The binder covers a stretch of the target where an exposed β-strand runs into a long loop, with a short helix alongside. The target is 28S ribosomal protein S11 from Schistocephalus solidus, possibly a single domain of it, and the binder is a 77-residue minibinder.

Target sequence: MNAVYGTQAFHELPIVHIYATRNNTKISLTDCNGRCLCGTTCGVEGFRNARKQTTVAAQTVGISIGLKAQKLGISTVRVKLRGLGLNRSTLSGMVLSGLKIVSLTDDTPINYGMGRRPKKTPRK

Starting binder: AIFVNLRAQRPIRATVELFDEDDDRRPLARATARLDARGRGRARFPRQGGLLNRVRVRPEDRSVMVRAIVDRFFPDN

Predicted structure:
């Protein structure tokens, strides 16, 4: 067996992208440059309607991408999250499938502060 | 290590509070970050809490919007 996994630098590792919404989880595996290698969703895994919003569906998606990664010879990944979904369940599935996660980046578009600019009004 | 990378439209100071994902009542840690002339800043925390973390950012001027990107690294062997 070639020792490819122990020789990759951090920036050379494949990336698992988790795109989560209230209604669905979409996940893709890319190389370090973002070239898609494989992917899946709750629908692809056989879940429909409200069942996509369950911890079981999210976990199943995570397990599925982990198994797909292993078929490609990938066991160590970086993870990027976007969205407010059942991400703990998805990550749990990935770990259960045997993926080693070396980093987790949450880039969910949440803005802190007042959000909207206040009306600019001269006052005392 | 956990890095909270901040972006805003102007220089500002902000307080960053780190929480475990399941408990947003008591922060695990707190730090002040100073966003530079480009509106960029960073707070660093040692690993703590569970697999995921929630963050709260309080800019010193509440009219200024601040976005956060959280990087969590797992240094294992």
């Amino acid at each position: 067996m070639n020792a490819v996994y122990g020789t990759q630098a951090f920036h050379e590792l494949p990336i698992v992208h988790i795109y989560a919404t209230r209604n669905n989880t979409k996940i893709s595996l890319t190389d370090c440059n973002g070239r898609c290698l494989c992917g899946t969703t709750c629908g692809v895994e056989g879940f429909r309607n409200a069942r996509k919003q369950t911890t079981v569906a999210a976990q199943t998606v995570g397990i599925s991408i982990g198994l797909k990664a292993q078929k490609l010879g990938i066991s160590t990944v970086r993870v990027k999250l976007r969205g407010l979904g059942l991400n703990r369940s998805t990550l749990s599935g990935m770990v259960l499938s045997g993926l080693k996660i070396v980093s987790l980046t949450d880039d969910t578009p949440i803005n802190y502060g007042m959000g909207r600019r206040p009306k600019k009004t001269p006052r005392k | 290590a956990i890095f909270v990378n901040l972006r805003a439209q102007r220089p500002i100071r902000a307080t960053v509070e780190l929480f475990d994902e399941d408990d947003d009542r008591r922060p695990l840690a707190r730090a002040t970050a100073r966003l530079d002339a480009r509106g960029r800043g960073r707070a660093r925390f040692p690993r703590q809490g569970g697999l995921l973390n929630r963050v709260r950012v309080r800019p010193e001027d509440r009219s200024v919007m601040v976005r956060a990107i959280v990087d969590r690294f797992f240094p294992d062997n």

Every effect described here rests on a computer model's assessment of the interface, so structures and outcomes alike are computed rather than measured.

At the start, binder residues 67–74 lie along target residues 101–109, pairing with them through backbone hydrogen bonds. Binder residues in the 55–66 stretch meet the target loop around Y112, while L51, L52, E21 and D22 face the helix carrying the target's R88 and L91. Each round makes one or two substitutions in the parent, the best design so far, and is compared with it.

What happens with L52→S/R67→K? The variant is predicted to bind worse, and the parent stays. The binder's loop residue L52 rests against the target's N87, R88, L91 and L104, which serine is too small to cover. On the pairing strand, R67 forms a salt bridge and a hydrogen bond with the target's D107, and lysine keeps neither despite its positive charge. Either loss could account for the drop.

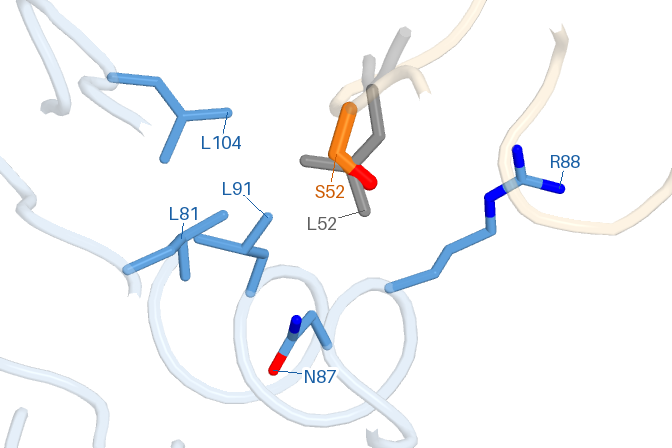
L52→S beside target L81, N87, R88, L91 and L104, with the old side chain gray, the new one orange and target residues blue. These views use one predicted model apiece and draw its polar contacts as dashes; a bond that most other predictions lack is treated as absent in the text.

How does I69→V/R72→Y fare? It ranks about level with the parent and is not kept. Both positions are on the pairing strand. Tyrosine preserves the backbone hydrogen bond to the target's L104 and adds side-chain packing against it, while the shorter valine pulls away from the target's D107. The pose also shifts, costing the binder's V55 its hydrogen bond to the target loop. Gains and losses may be cancelling.

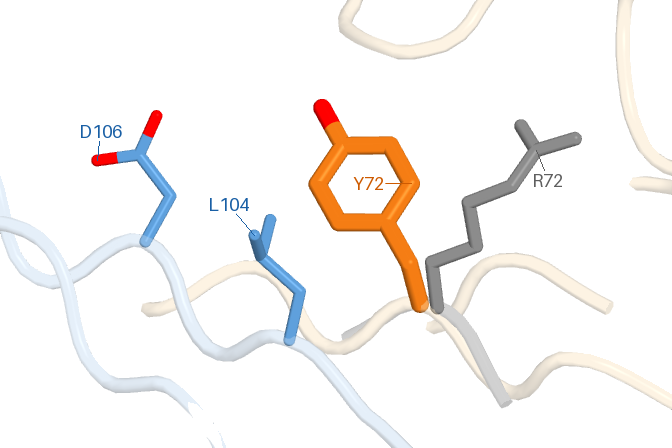
R72→Y with target L104 and D106.

What about A68→V/D71→G? This pair ranks far lower and is dropped. In the parent, these strand residues meet the target's Y112 and T105 respectively, with D71 making a hydrogen bond. The variant has no reliable pose, so its contacts cannot be read. Valine might crowd the space that alanine fills, and glycine both removes a hydrogen-bonding group and tends to loosen a strand.

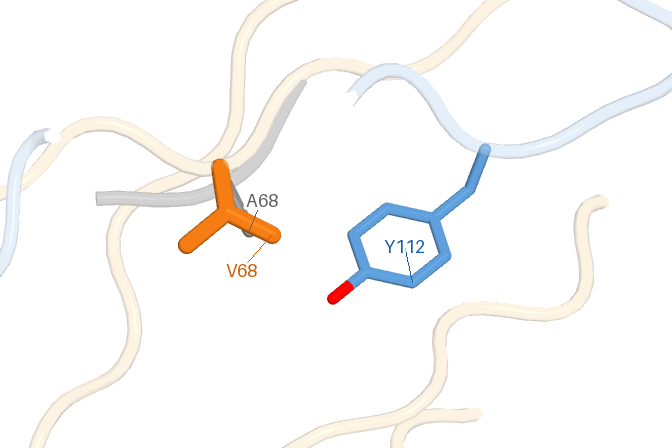
A68→V near target Y112, with the variant laid onto the parent's pose.

Where does S63→R/R72→Y land? It is predicted to bind better and becomes the parent. Y72 again lays its ring against the target's L104, a natural partner for a hydrophobic surface, while keeping the backbone bond. In the binder's loop, R63 only grazes the target's M114 and G115, adding little to what serine did. The tyrosine offers the more visible explanation, but neither substitution is tested alone.

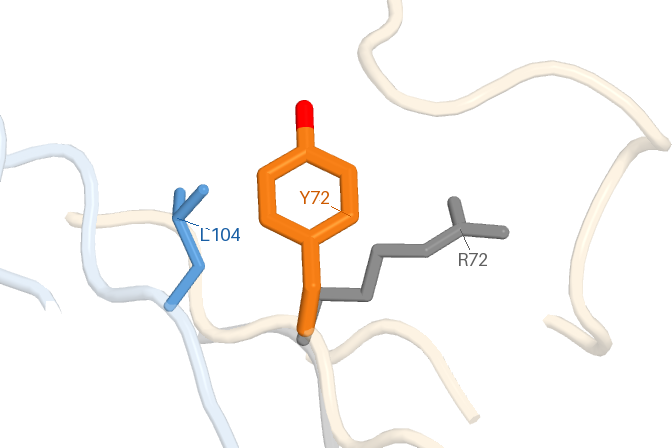
R72→Y with target L104.

What comes of V70→A/Y72→V? The design ranks far below the parent, which stays. Both strand positions keep their backbone hydrogen bonds, to the target's D106 and L104, so the pairing survives. However, valine at 72 no longer packs against L104, and alanine at 70 is a weaker strand former than the valine it replaces. Backbone pairing alone appears insufficient to hold the ranking.

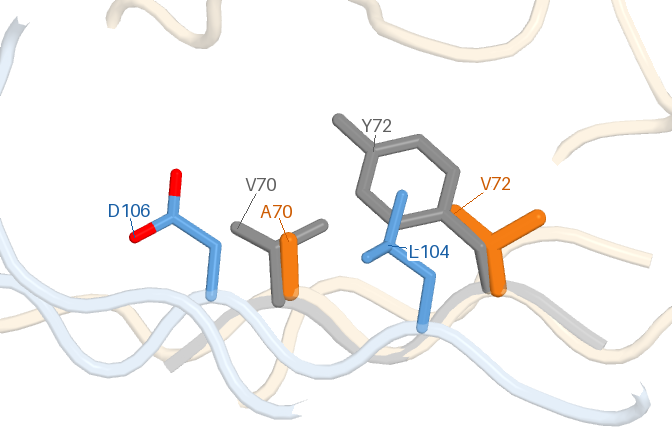
V70→A and Y72→V with target L104 and D106.

And Y72→H/N77→K? Predicted binding is worse, so neither is carried forward. Histidine keeps both the backbone bond and the packing with the target's L104. At the binder's C-terminus, residue 77 just brushes the target's K100 before and after. The contacts do not explain the result, though a smaller, more polar ring may suit leucine less well, and the new lysine brings like charges near each other.

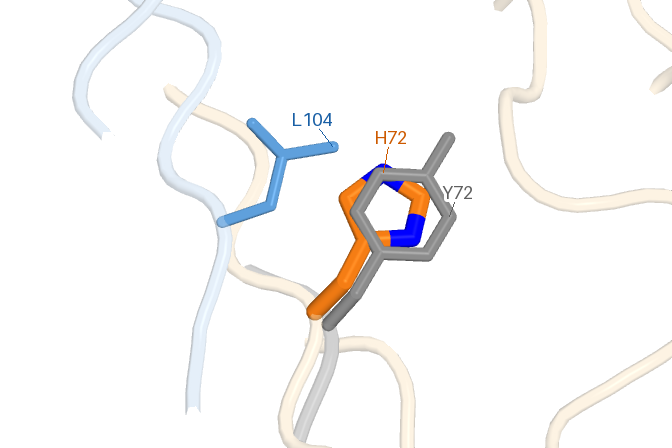
Y72→H with target L104.

What does D71→Y do on its own? It ranks lower and is set aside. The binder's aspartate accepts a hydrogen bond from the target's T105, whereas tyrosine simply leans against that residue. With only one substitution, the cost belongs to this position. The likely reason is that a short polar side chain suits the threonine hydroxyl better than a bulky ring does.

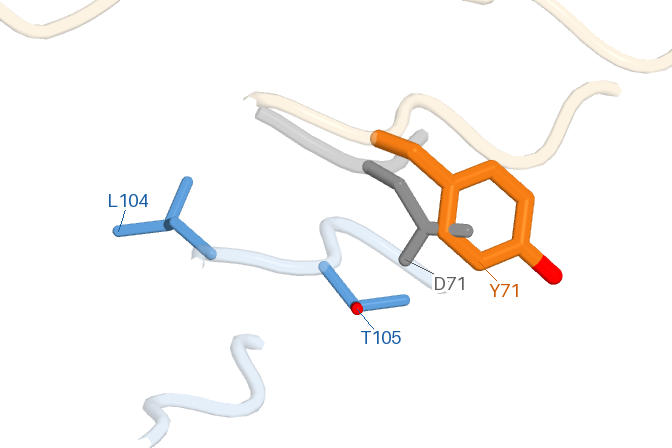
D71→Y with target L104 and T105.

How about E21→S? The ranking hardly moves, and the parent is retained. E21 sits in a binder loop and forms a salt bridge with the target's R88. Serine replaces that with a hydrogen bond and still packs against the arginine. A charge seems optional here, perhaps because the neighbouring D22 already supplies one.

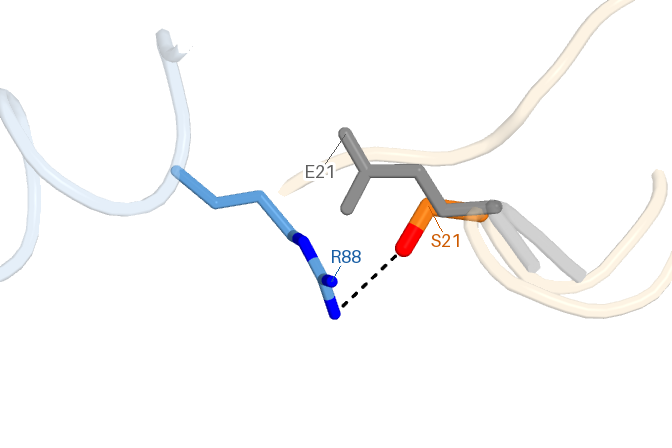
E21→S with target R88.

What is the effect of E21→Q/D71→Y? The pair is predicted to bind worse and is dropped. Glutamine stays against the target's R88 but cannot form a salt bridge, and tyrosine again trades the hydrogen bond to the target's T105 for packing. Since D71→Y lowers the ranking by itself, it could explain this result without any contribution from the glutamine.

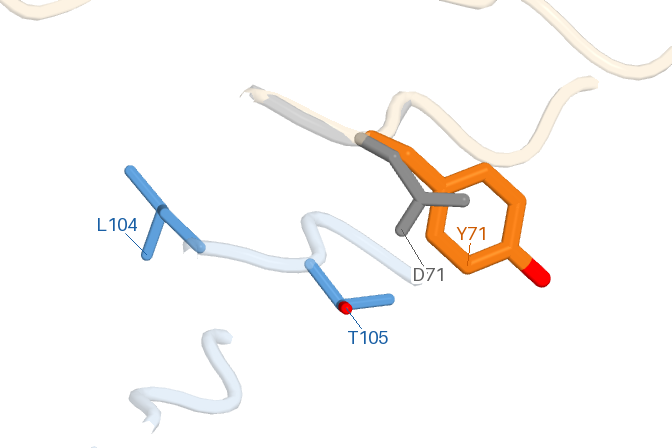
D71→Y, from the paired substitution, with target L104 and T105.

How does F74→Y compare? It ranks higher and takes over as the parent. Just past the end of the binder's strand, either ring lies across the target's I101, V102, S103 and L104, with a backbone hydrogen bond to V102. The binder's L52 also regains contact with the target's N87. The gain belongs to this one substitution, but the contacts do not show why, as the added hydroxyl has no evident partner.

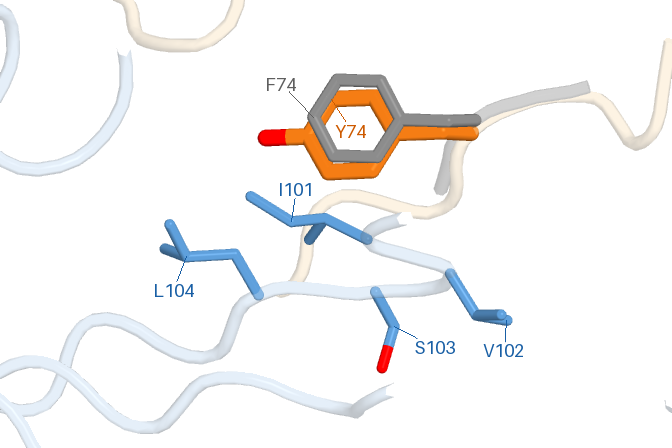
F74→Y with target I101, V102, S103 and L104.

What follows from V57→L? Predicted binding is essentially unchanged, so valine stays. This residue sits on another binder strand and packs against the target's Y112. Leucine does the same, suggesting that the aromatic ring accepts either aliphatic partner and gains little from an extra carbon.

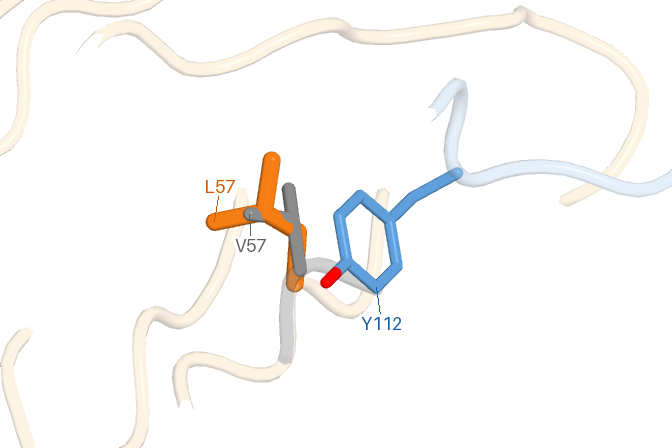
V57→L with target Y112.

Where does V55→A/R63→N leave the design? It ranks lower, and the parent holds. Strand position 55 hydrogen-bonds to the target's Y112 through its backbone, which alanine does too. Position 63 makes only glancing contact with the target loop as either arginine or asparagine. No clear contact loss explains the drop, although alanine may support the binder's own sheet less well.

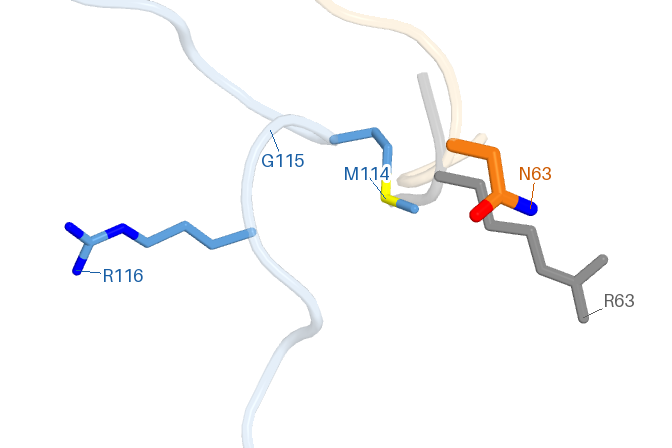
R63→N with target M114, G115 and R116.

What happens with R62→Y/D71→A? The variant is predicted to bind far worse and is discarded. In the parent, the binder's loop residue R62 only skims target residues 113–115, while D71 holds its hydrogen bond to the target's T105. The variant yields no dependable pose to inspect. Alanine cannot make that bond, which fits the earlier results at 71, but the tyrosine may share the blame.

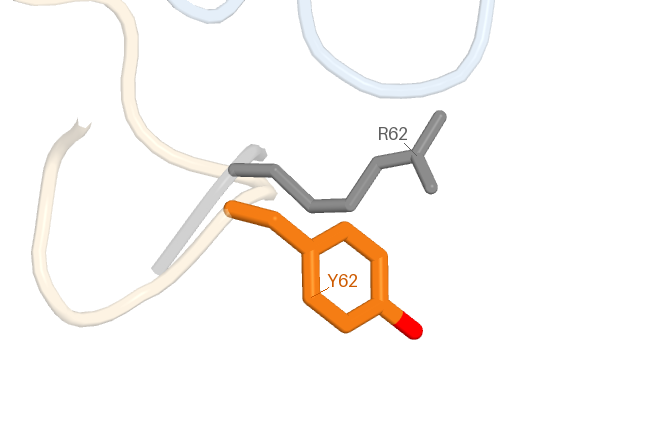
R62→Y, with the variant laid onto the parent's pose and no target residue close enough to draw.

And I69→T? It ranks much the same as the parent and is not adopted. Threonine is β-branched like isoleucine, so it suits a strand, and it keeps the packing against the target's D107 while adding a hydrogen bond. That bond brings no clear gain, possibly because polar groups must give up bonds with water to pair with each other.

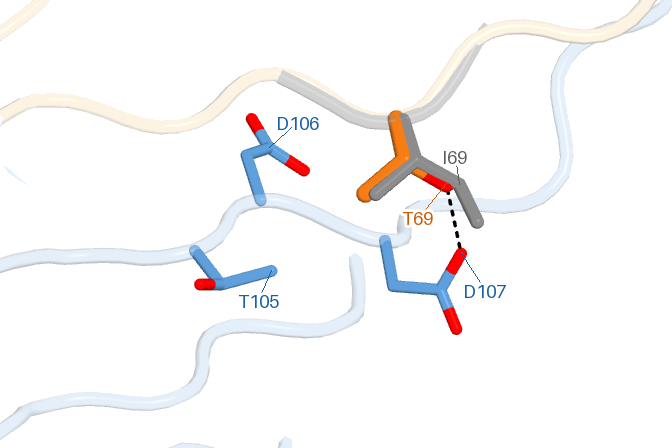
I69→T with target T105, D106 and D107.

What does V70→T/Y74→F bring? Predicted binding is worse, and the parent remains. Threonine keeps the strand's backbone bond to the target's D106, and phenylalanine covers the same target residues, 101–104, as tyrosine. The binder's L52 loses touch with the target's N87. Undoing the favorable F74→Y substitution could be enough to explain the fall, leaving the threonine's own effect uncertain.

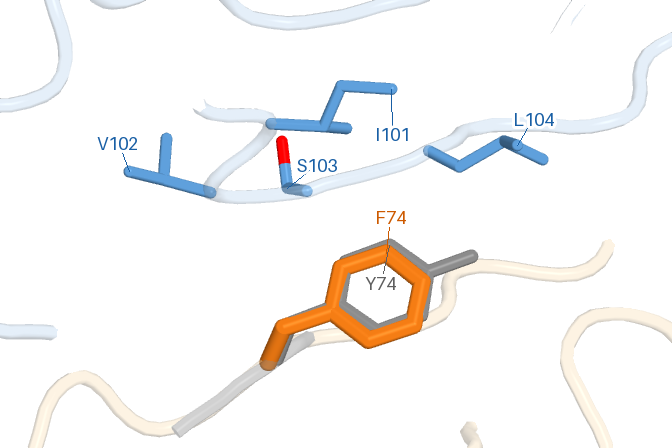
Y74→F with target I101, V102, S103 and L104.

How does R56→M/Y72→L turn out? It ranks far lower and is not kept. Methionine, on the same binder strand as V55 and V57, gains packing against the target's Y112, which arginine scarcely reaches. Leucine keeps the backbone bond to the target's L104 but loses the side-chain contact. The methionine's share is unknown, yet the resemblance to the Y72→V round suggests that this position needs a ring's reach as well as hydrophobicity.

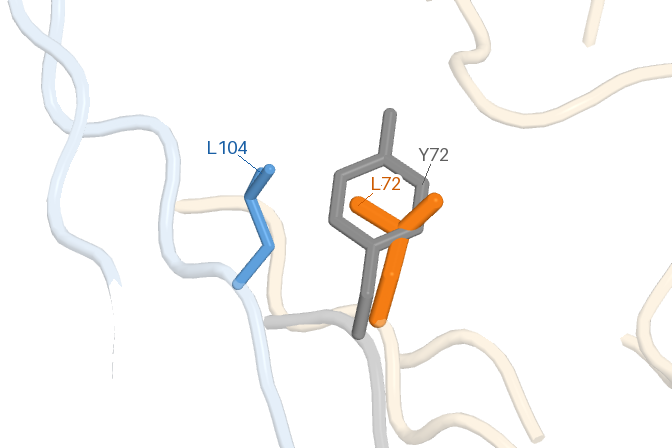
Y72→L with target L104.

What comes of A37→R/P75→D? The pair is predicted to bind better and becomes the parent. Loop position 37 makes no consistent contact with the target as either residue. In the binder's tail, proline hardly reaches the target's K100, whereas aspartate forms a salt bridge with it and a hydrogen bond with the target's Y5. These bonds make D75 the likelier source of the gain, although it is not tested alone.

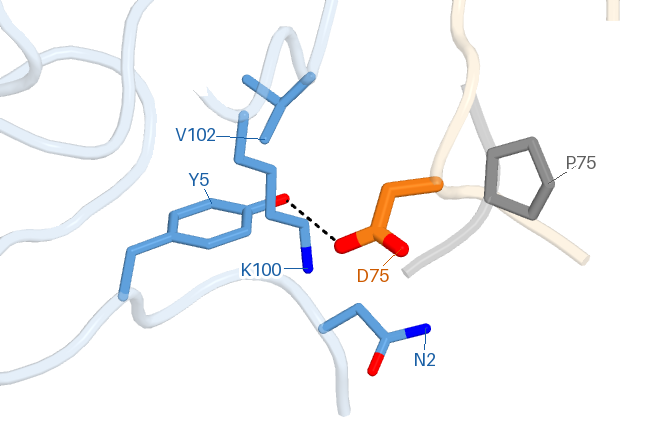
P75→D with target N2, Y5, K100 and V102.

That design is the best overall. It carries A37→R/S63→R/R72→Y/F74→Y/P75→D, ranks far higher than the start, and has a confidently predicted interface.

Final binder: AIFVNLRAQRPIRATVELFDEDDDRRPLARATARLDRRGRGRARFPRQGGLLNRVRVRPEDRRVMVRAIVDYFYDDN

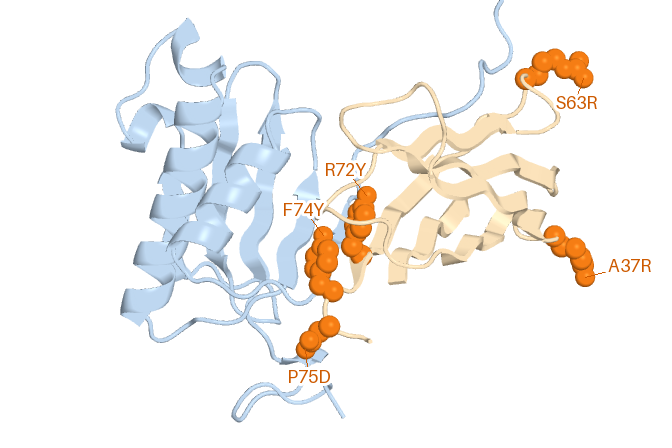
The whole final complex, with the target pale blue, the binder pale orange and side chains that differ from the start shown as orange spheres.

For this target, the predictions favor a binder that pairs its backbone with the target's V102, L104 and D106, then covers that strand with well-matched side chains. Binder positions 71, 72 and 74 give the clearest evidence. They favor aspartate at 71 to hydrogen-bond with the target's T105, tyrosine at 72 against the target's L104, and tyrosine over phenylalanine at 74. An aspartate at 75, facing the target's K100 and Y5, appears to extend the interface usefully.

Around that core, the best model keeps leucine at binder position 52 against the target helix, arginine at 67 opposite the target's D107, and alanine at 68 against the target's Y112, though these are probed only in pairs. There is more freedom at 21, 57 and 69, where serine, leucine and threonine respectively make little predicted difference. The predictions argue against giving up the hydrogen-bonding side chain at 71 or swapping the tyrosine at 72 for a smaller residue, since every variant that does either ranks lower.